# Side-chain recognition between a minibinder and RuvC

The target is the bacterial crossover junction endodeoxyribonuclease RuvC.

Target sequence: MQRFIRILGIDPGTRTTGFGIVEQCGFDVHFVCCGVIKSTVSLPMHSRLQEIYDGICEVMEKHTPHHAAIENVFMAKNPSSAIKLGQARGVLLLAASKFHLPLQEFSAKAVKQAVVGYGQAGKEQMQQAVRALLKLSATPSSDAADALAVAMCCASHLAVNRVADKVRQ

Starting minibinder sequence: RDEEEYARLIELLNRAGREYAERVRELARSPEERERYFDAFEDAAAEVLRKGDDFPEDFVDEVLELAQ

A model of the two together, with the target as the first chain:
């Protein structure tokens, strides 16, 4: 059986957090799964954060990834939204720590460049690029596609880092 | 080195690596063969970087020949 590095990509959100998992061998990347974790908007924030945490922990338990990757938060002009997104990111980071996952963070620009080839791609372009590169039969939702793109970006960086490590040998 | 050079390296290697992976999917008949093909790619890419060369246009084809 071939050894793969399994990478969990995370697109944080207080209402909807996207997740996507790929497996990598060298520069080859295969789809494993994707989906979303929704919080219950009518609950207080501390309960919604528990839902997000529990949801991502279930994904980590079920799929046993070797690496986690998360998208950086773009600076919002609304301080309240920025704080809430930071809280959601915080529980996702805590989950990665609980499962002892190495975690890398990527900007939206870096993710788009890695997947689409340029940094200003729109949502439809990202969804189509993810579908094409992972050879999916259906287009994933926007949040799931963004999470898969984060995982693919991480895969590209890990592959390049292996080359860089060999340069030093 | 600096952030701009690293970003350019990632872009170049990612493009070549995706092309190579497509070719390897058609050529490799076992997981062990796939690993050997990708080890060859990584070794060749590391050698180009050690020399400070630009990646040649036929890099993927050259590596495939060496891996066989």
């Amino acid at each position: 059986m071939q050894r793969f590095i399994r990478i969990l990509g995370i697109d944080p959100g207080t209402r909807t957090t996207g997740f996507g998992i790929v497996e990598q061998c060298g520069f080859d990347v295969h789809f494993v799964c994707c989906g979303v974790i929704k919080s219950t908007v009518s609950l207080p924030m501390h309960s919604r954060l528990q839902e997000i945490y529990d949801g991502i922990c279930e994904v980590m338990e079920k799929h046993t990834p070797h690496h986690a990757a998360i998208e950086n938060v773009f600076m919002a002009k609304n301080p309240s939204s920025a704080i809430k997104l930071g809280q959601a990111r915080g529980v996702l980071l805590l989950a990665a720590s609980k499962f002892h996952l190495p975690l890398q963070e990527f900007s939206a620009k870096a993710v788009k460049q890695a997947v689409v080839g340029y940094g200003q791609a729109g949502k439809e372009q990202m969804q189509q690029a993810v579908r094409a590169l992972l050879k999916l039969s259906a287009t994933p939702s926007s949040d799931a596609a963004d999470a898969l793109a984060v995982a693919m970006c991480c895969a590209s960086h890990l592959a390049v880092n292996r080359v860089a490590d060999k340069v030093r040998q | 080195r600096d952030e701009e050079e690293y970003a350019r390296l990632i872009e170049l290697l990612n493009r070549a690596g995706r092309e190579y992976a497509e070719r390897v999917r058609e050529l490799a008949r076992s997981p062990e063969e796939r690993e050997r093909y990708f080890d060859a790619f990584e070794d060749a890419a590391a050698e180009v970087l050690r020399k400070g060369d630009d990646f040649p246009e036929d890099f993927v084809d050259e590596v495939l020949e060496l891996a066989q």

All structures and binding effects described here are computed, and none has been measured.

## Charged contacts and their neighbours on both helices

The first mutant combines R25→Y in binder helix 1 with A46→Y and R50→D in helix 2. It shows a large predicted loss against the starting design, which remains the reference until a mutant improves on it. Originally, R25 forms a salt bridge with target D28 and a hydrogen bond to the V29 backbone, while A46 and R50 engage target K166 and V167. The mutant cannot be placed reliably, so its contacts are unknown and no single substitution can be blamed.

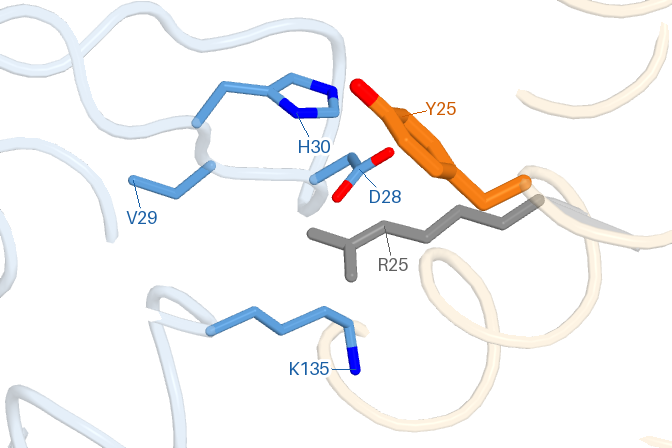
R25→Y laid onto the reference pose near target D28, V29 and K135, with the old side chain gray, the new one orange and target residues blue. Throughout, dashed lines are the polar contacts of just the one model drawn; the text counts only contacts that most of the models share.

F38→L, E42→K and A46→D, all in helix 2, also bring a large predicted loss. In the reference, F38 covers target residues C25 to D28, and E42 pairs with target R162 and K166. No dependable arrangement emerges for the mutant. Repulsion between the new lysine and those basic residues is plausible, though the other substitutions may contribute.

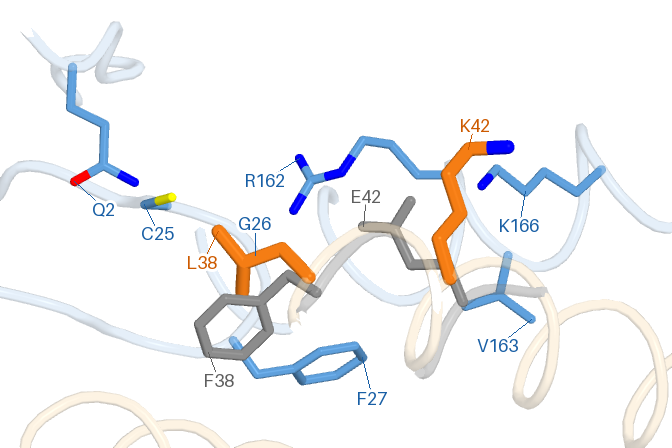
E42→K and F38→L superimposed on the reference pose, with target C25, F27, R162 and K166.

Pairing E11→K in helix 1 with D39→S in helix 2 leaves predicted binding essentially unchanged, and neither is kept. Before and after, position 11 only grazes target G117 and position 39 only grazes target K166. Such marginal contacts probably explain why the changes in charge are tolerated.

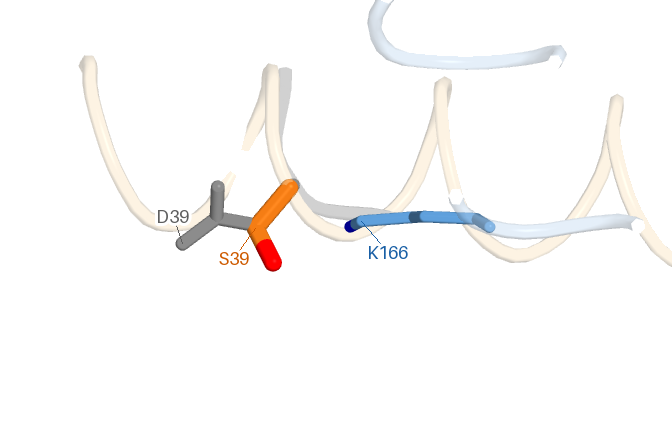
D39→S beside target K166.

R34→Q with E35→L, early in helix 2, gives a predicted gain and becomes the reference. Q34 retains the arginine's contact with target C25 and adds a hydrogen bond to target D28. Where E35 hardly reaches target R3, L35 rests against both R3 and C25. Binder P31 and R50 lose their packing against target Q2 and V167, respectively. The new hydrogen bond, the added nonpolar contact or both may outweigh these losses.

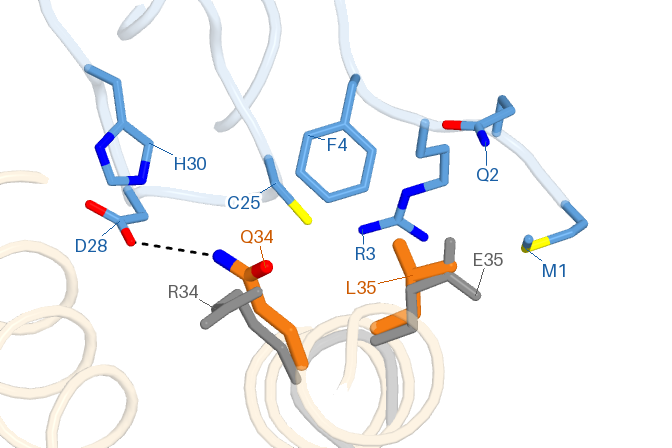
R34→Q and E35→L among target R3, F4, C25 and D28.

The combination of Y6→L, R25→K and R50→W, spanning both helices, produces a large predicted loss. In the reference, all three side chains make hydrogen bonds: Y6 to target N161, R25 to the target V29 backbone and R50 to the target K166 backbone. Lysine preserves charge but lacks arginine's broad, flat array of hydrogen-bond donors. Whether that matters here is uncertain, because the mutant has no trustworthy bound structure.

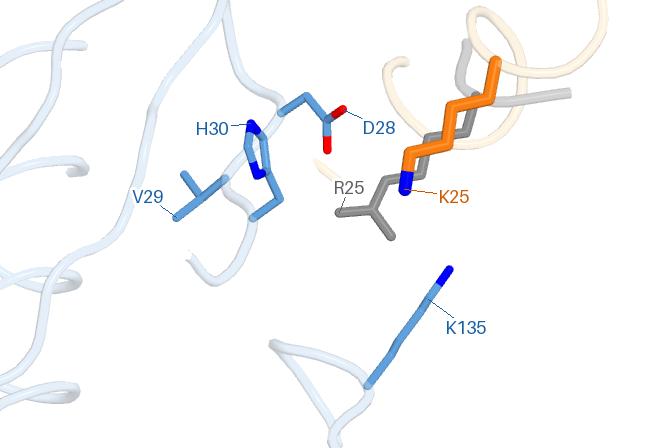
R25→K with target D28, V29, H30 and K135.

R18→Y, alone in helix 1, causes a large predicted loss. Both side chains lie against target L133, but only arginine donates a hydrogen bond to the target A114 backbone. Binder R25 also loses its bond to the target V29 backbone. Nonpolar contact alone apparently cannot replace these polar anchors.

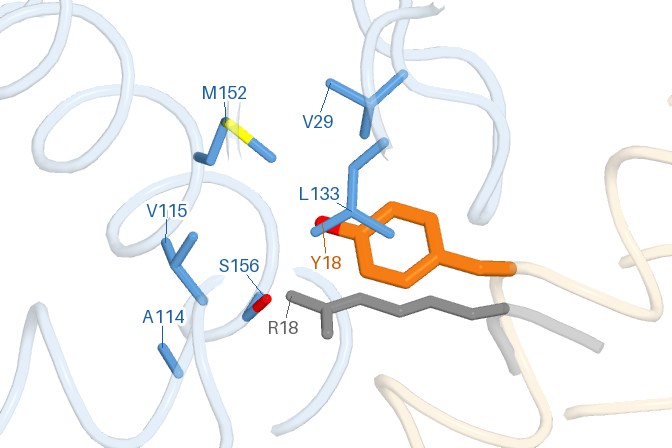
R18→Y amid target V29, A114, L133 and S156.

## Around target F27 and the C-terminal helix

With E32→W and A46→V in helix 2, the result is a predicted loss. Position 32 has no persistent target contact in either form. V46 keeps alanine's contacts with target K166 and V167 and also reaches V163, but binder E42 loses its contact with V163, and binder D43 its salt bridge to K166. The branched side chain may crowd its neighbours, although an effect of W32 cannot be excluded.

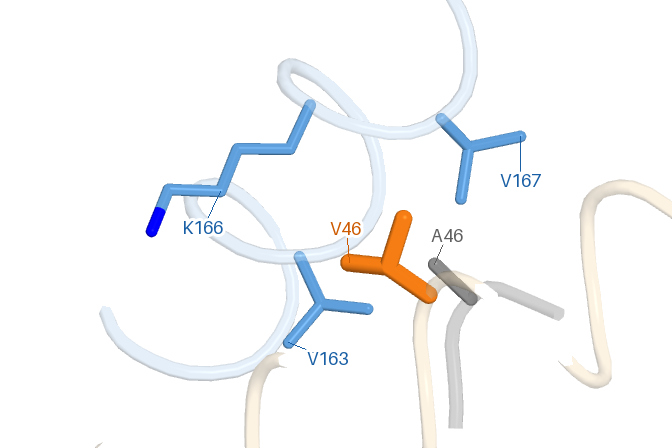
A46→V facing target V163, K166 and V167.

N14→L in helix 1 yields a predicted gain and is carried into the reference. Asparagine hydrogen-bonds to target S156 and the A114 backbone, whereas leucine settles among target F27, S156 and V160. Burying a hydrophobic side chain beside phenylalanine and valine appears to be worth more than those bonds. The predicted gain comes even though binder Y6 loses its bond to target N161, and binder I10 and L13 lose contact with target H157 and V160, respectively.

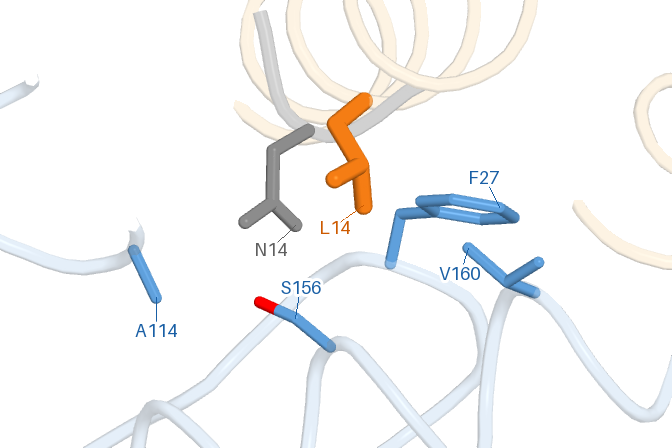
N14→L with target F27, A114, S156 and V160.

F41→Y adds a hydroxyl group in helix 2 and incurs a large predicted loss. Either ring meets target F27, but in the mutant binder L13 no longer nestles against target F27 and V163, and binder R18 loses its bond to the target A114 backbone. The polar group may be hard to accommodate in this hydrophobic cluster, disturbing the fit of helix 1.

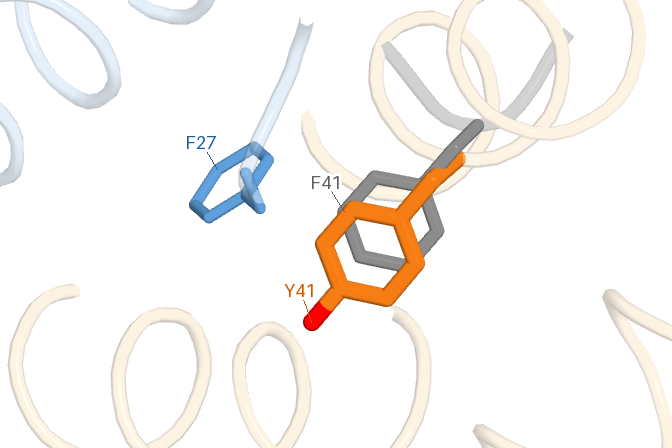
F41→Y next to target F27.

Introducing L13→P and E22→D into helix 1 leads to a large predicted loss. D22 preserves the salt bridge with target K135. L13, however, sits against target F27 and V163, while proline only brushes F27, and binder I10 and L14 both lose contact with target V160. Proline is the likelier cause, since it also lacks the backbone NH that a helix uses for hydrogen bonding, but the pair does not isolate it.

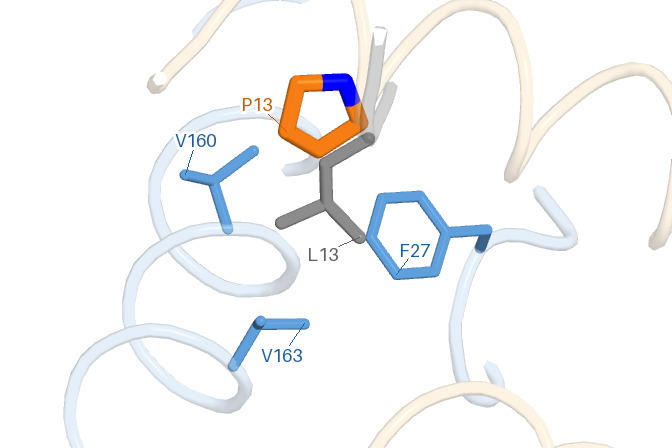
L13→P near target F27, V160 and V163.

For I10→V in helix 1 with R50→L in helix 2, the outcome is a predicted loss. V10 still contacts target V160, and L50 still contacts target V167. Leucine cannot reproduce arginine's hydrogen bonds to the target backbone at K166 and V167, however, and binder A46 loses its contact with V167. The missing bonds are a reasonable, though unproven, explanation.

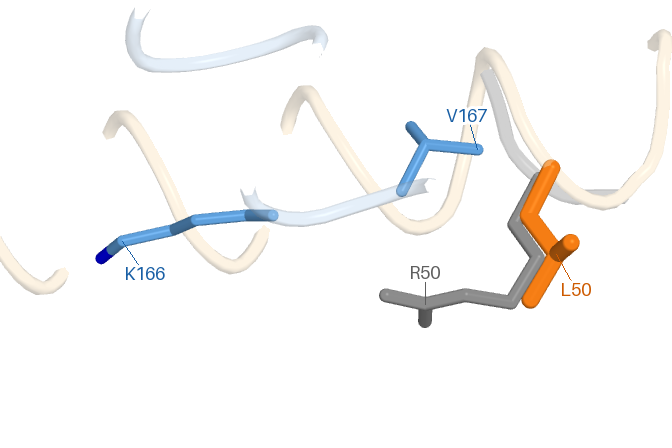
R50→L alongside target K166 and V167.

E11→S and A21→V, both in helix 1, together register a predicted loss. Position 11 goes from a glancing contact with target Q113 to no lasting contact. Alanine at 21 touches target D28, and valine reaches F27 as well, but binder R25, P31 and Q34 lose their packing against target D28, F4 and C25, respectively. As at position 46, extra bulk may win a local contact at its neighbours' expense.

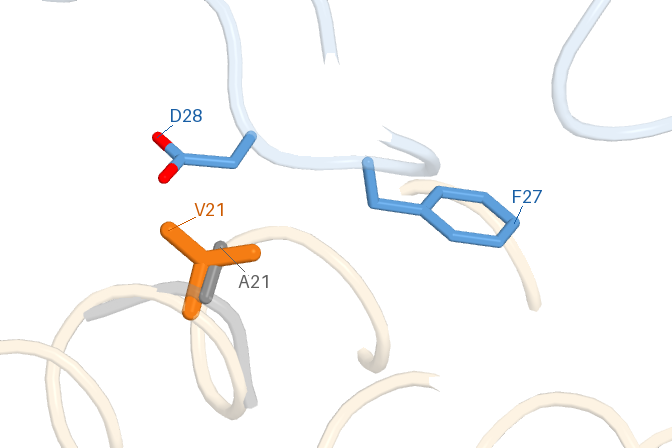
A21→V opposite target F27 and D28.

## The target's strands and nearby charged side chains

P31→R, at the start of helix 2, is predicted to be neutral and is not adopted. Arginine keeps proline's contact with target F4 and adds a salt bridge to target E23, while binder Q34 loses contact with target C25. An ion pair at the rim may offer little because water competes for both charges.

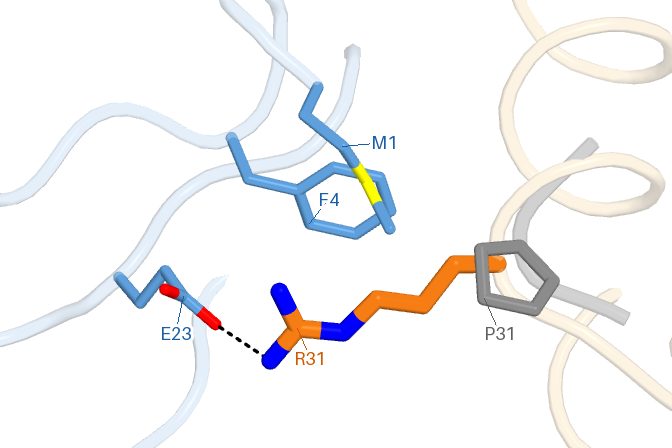
P31→R with target M1, F4 and E23.

A mutant carrying L13→A in helix 1 with F41→I and E42→T in helix 2 suffers a large predicted loss. In the reference, L13 and F41 both adjoin target F27, and E42 bridges target R162 and K166. The substitutions reduce hydrophobic bulk and remove a complementary charge at once. The mutant's placement is too uncertain to show which matters more.

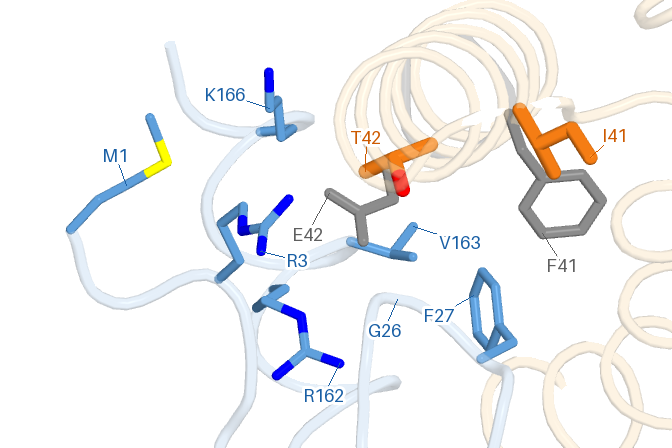
E42→T and F41→I near target F27, R162, V163 and K166.

P31→R returns together with F38→V and K51→R, for a predicted gain, and all three enter the reference. R31 again touches target F4 and pairs with E23. V38 keeps phenylalanine's contacts with target C25 and G26 but gives up F27 and D28, and position 51 makes no steady target contact as either residue. Elsewhere, binder R18 gains a hydrogen bond to target S156, and binder L35 loses contact with target C25. Since P31→R alone is neutral, the other substitutions or the combination presumably matter, but the contacts do not clearly explain the result.

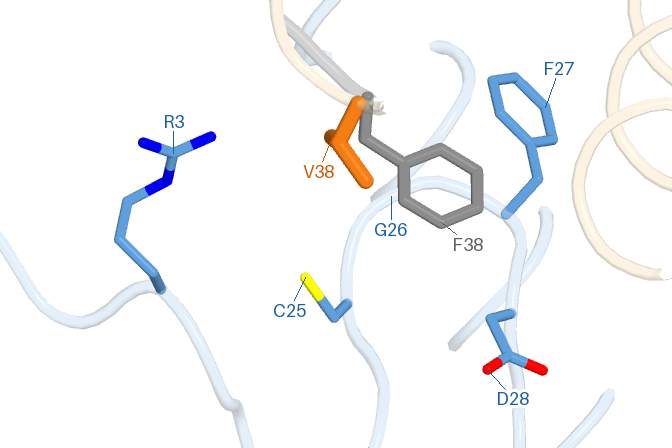
F38→V beside target R3, C25, G26, F27 and D28.

R25→Q in helix 1 results in a predicted loss. Glutamine removes the close approach of like charges between R25 and target K135, and hydrogen-bonds to that lysine instead. It forfeits the salt bridge to target D28 and the bond to the V29 backbone, while binder E22 loses its salt bridge to K135. Arginine's interactions seem to more than repay the nearby repulsion.

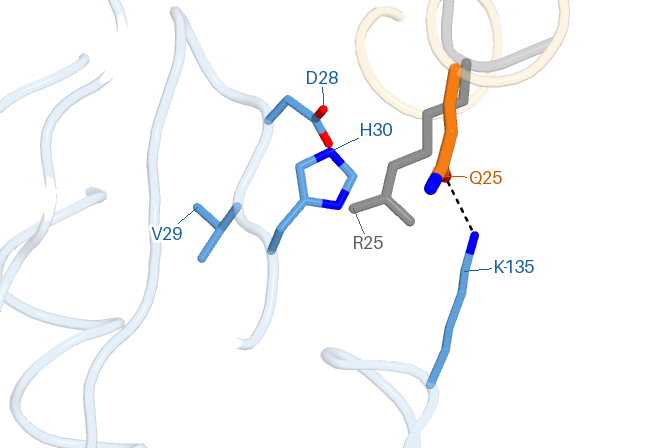
R25→Q among target D28, V29, H30 and K135.

At the same position, R25→L gives a large predicted loss. Leucine makes none of arginine's polar interactions and only skims target D28. Binder E22 again loses its bridge to target K135, binder R18 its bond to target S156, and binder A45 its contact with target V163. Leucine may fare worse than glutamine because it offers these charged surroundings no hydrogen bond at all.

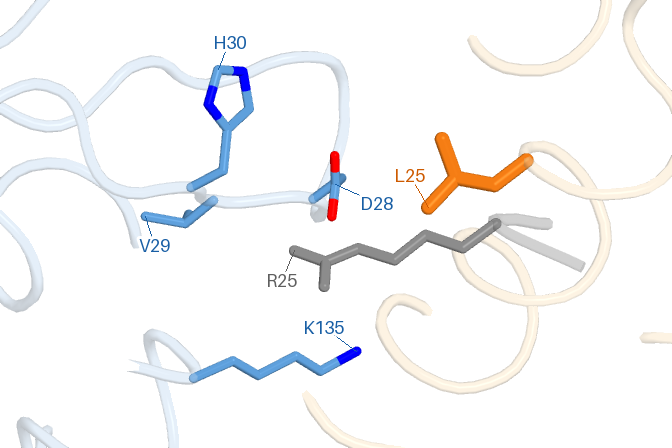
R25→L shown with target D28, V29, H30 and K135.

D43→Y in helix 2 makes no appreciable difference to predicted binding, and the reference stands. Aspartate's salt bridge to target K166 gives way to a faint contact from tyrosine. That bridge appears dispensable, perhaps because binder E42 also pairs with K166.

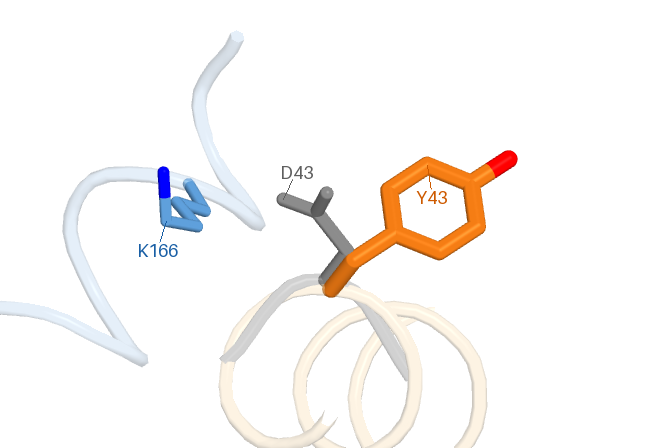
D43→Y next to target K166.

## The interface as a whole

The best design carries N14→L, P31→R, R34→Q, E35→L, F38→V and K51→R. It shows a large predicted gain over the start, and its interface is modelled with confidence.

Final sequence: RDEEEYARLIELLLRAGREYAERVRELARSREEQLRYVDAFEDAAAEVLRRGDDFPEDFVDEVLELAQ

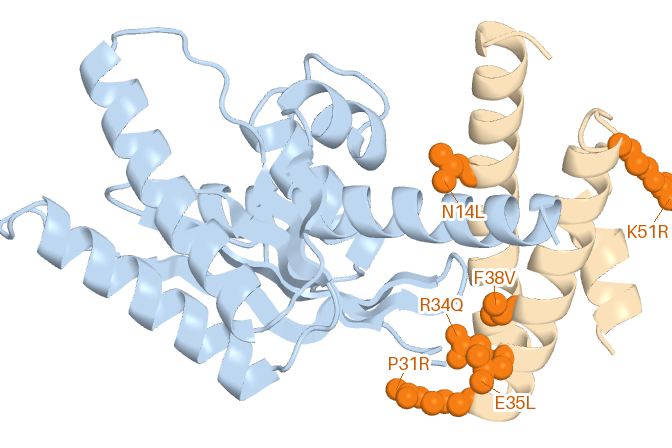
The final complex, with the target pale blue, the binder pale orange and the side chains that differ from the start as orange spheres.

The predictions favor a hydrophobic centre over target F27, V160 and V163, supplied by binder I10, L13, L14 and F41. The clearest evidence is for leucine over asparagine at 14 and phenylalanine over tyrosine at 41.

Around that centre, they favor arginines that reach the target backbone. Binder R18 bonds to target A114, and binder R25 bonds to target V29 while pairing with D28. Binder R50, which bonds to the backbone of target K166 and V167, and the acidic E42, which faces target R162 and K166, also appear worth keeping, though their evidence comes from combined substitutions. Near target F4 and C25 to D28, binder Q34 with L35, and R31 with V38 and the noncontacting R51, are favored as groups. Binder positions 11, 39 and 43 tolerate the substitutions tried.

The predictions argue against trading the anchoring arginines for uncharged side chains or adding a hydroxyl at binder position 41. More tentatively, they disfavor proline at 13, loss of the negative charge at 42 and enlargement of the alanines at 21 and 46, where an added contact comes with losses at neighbouring positions.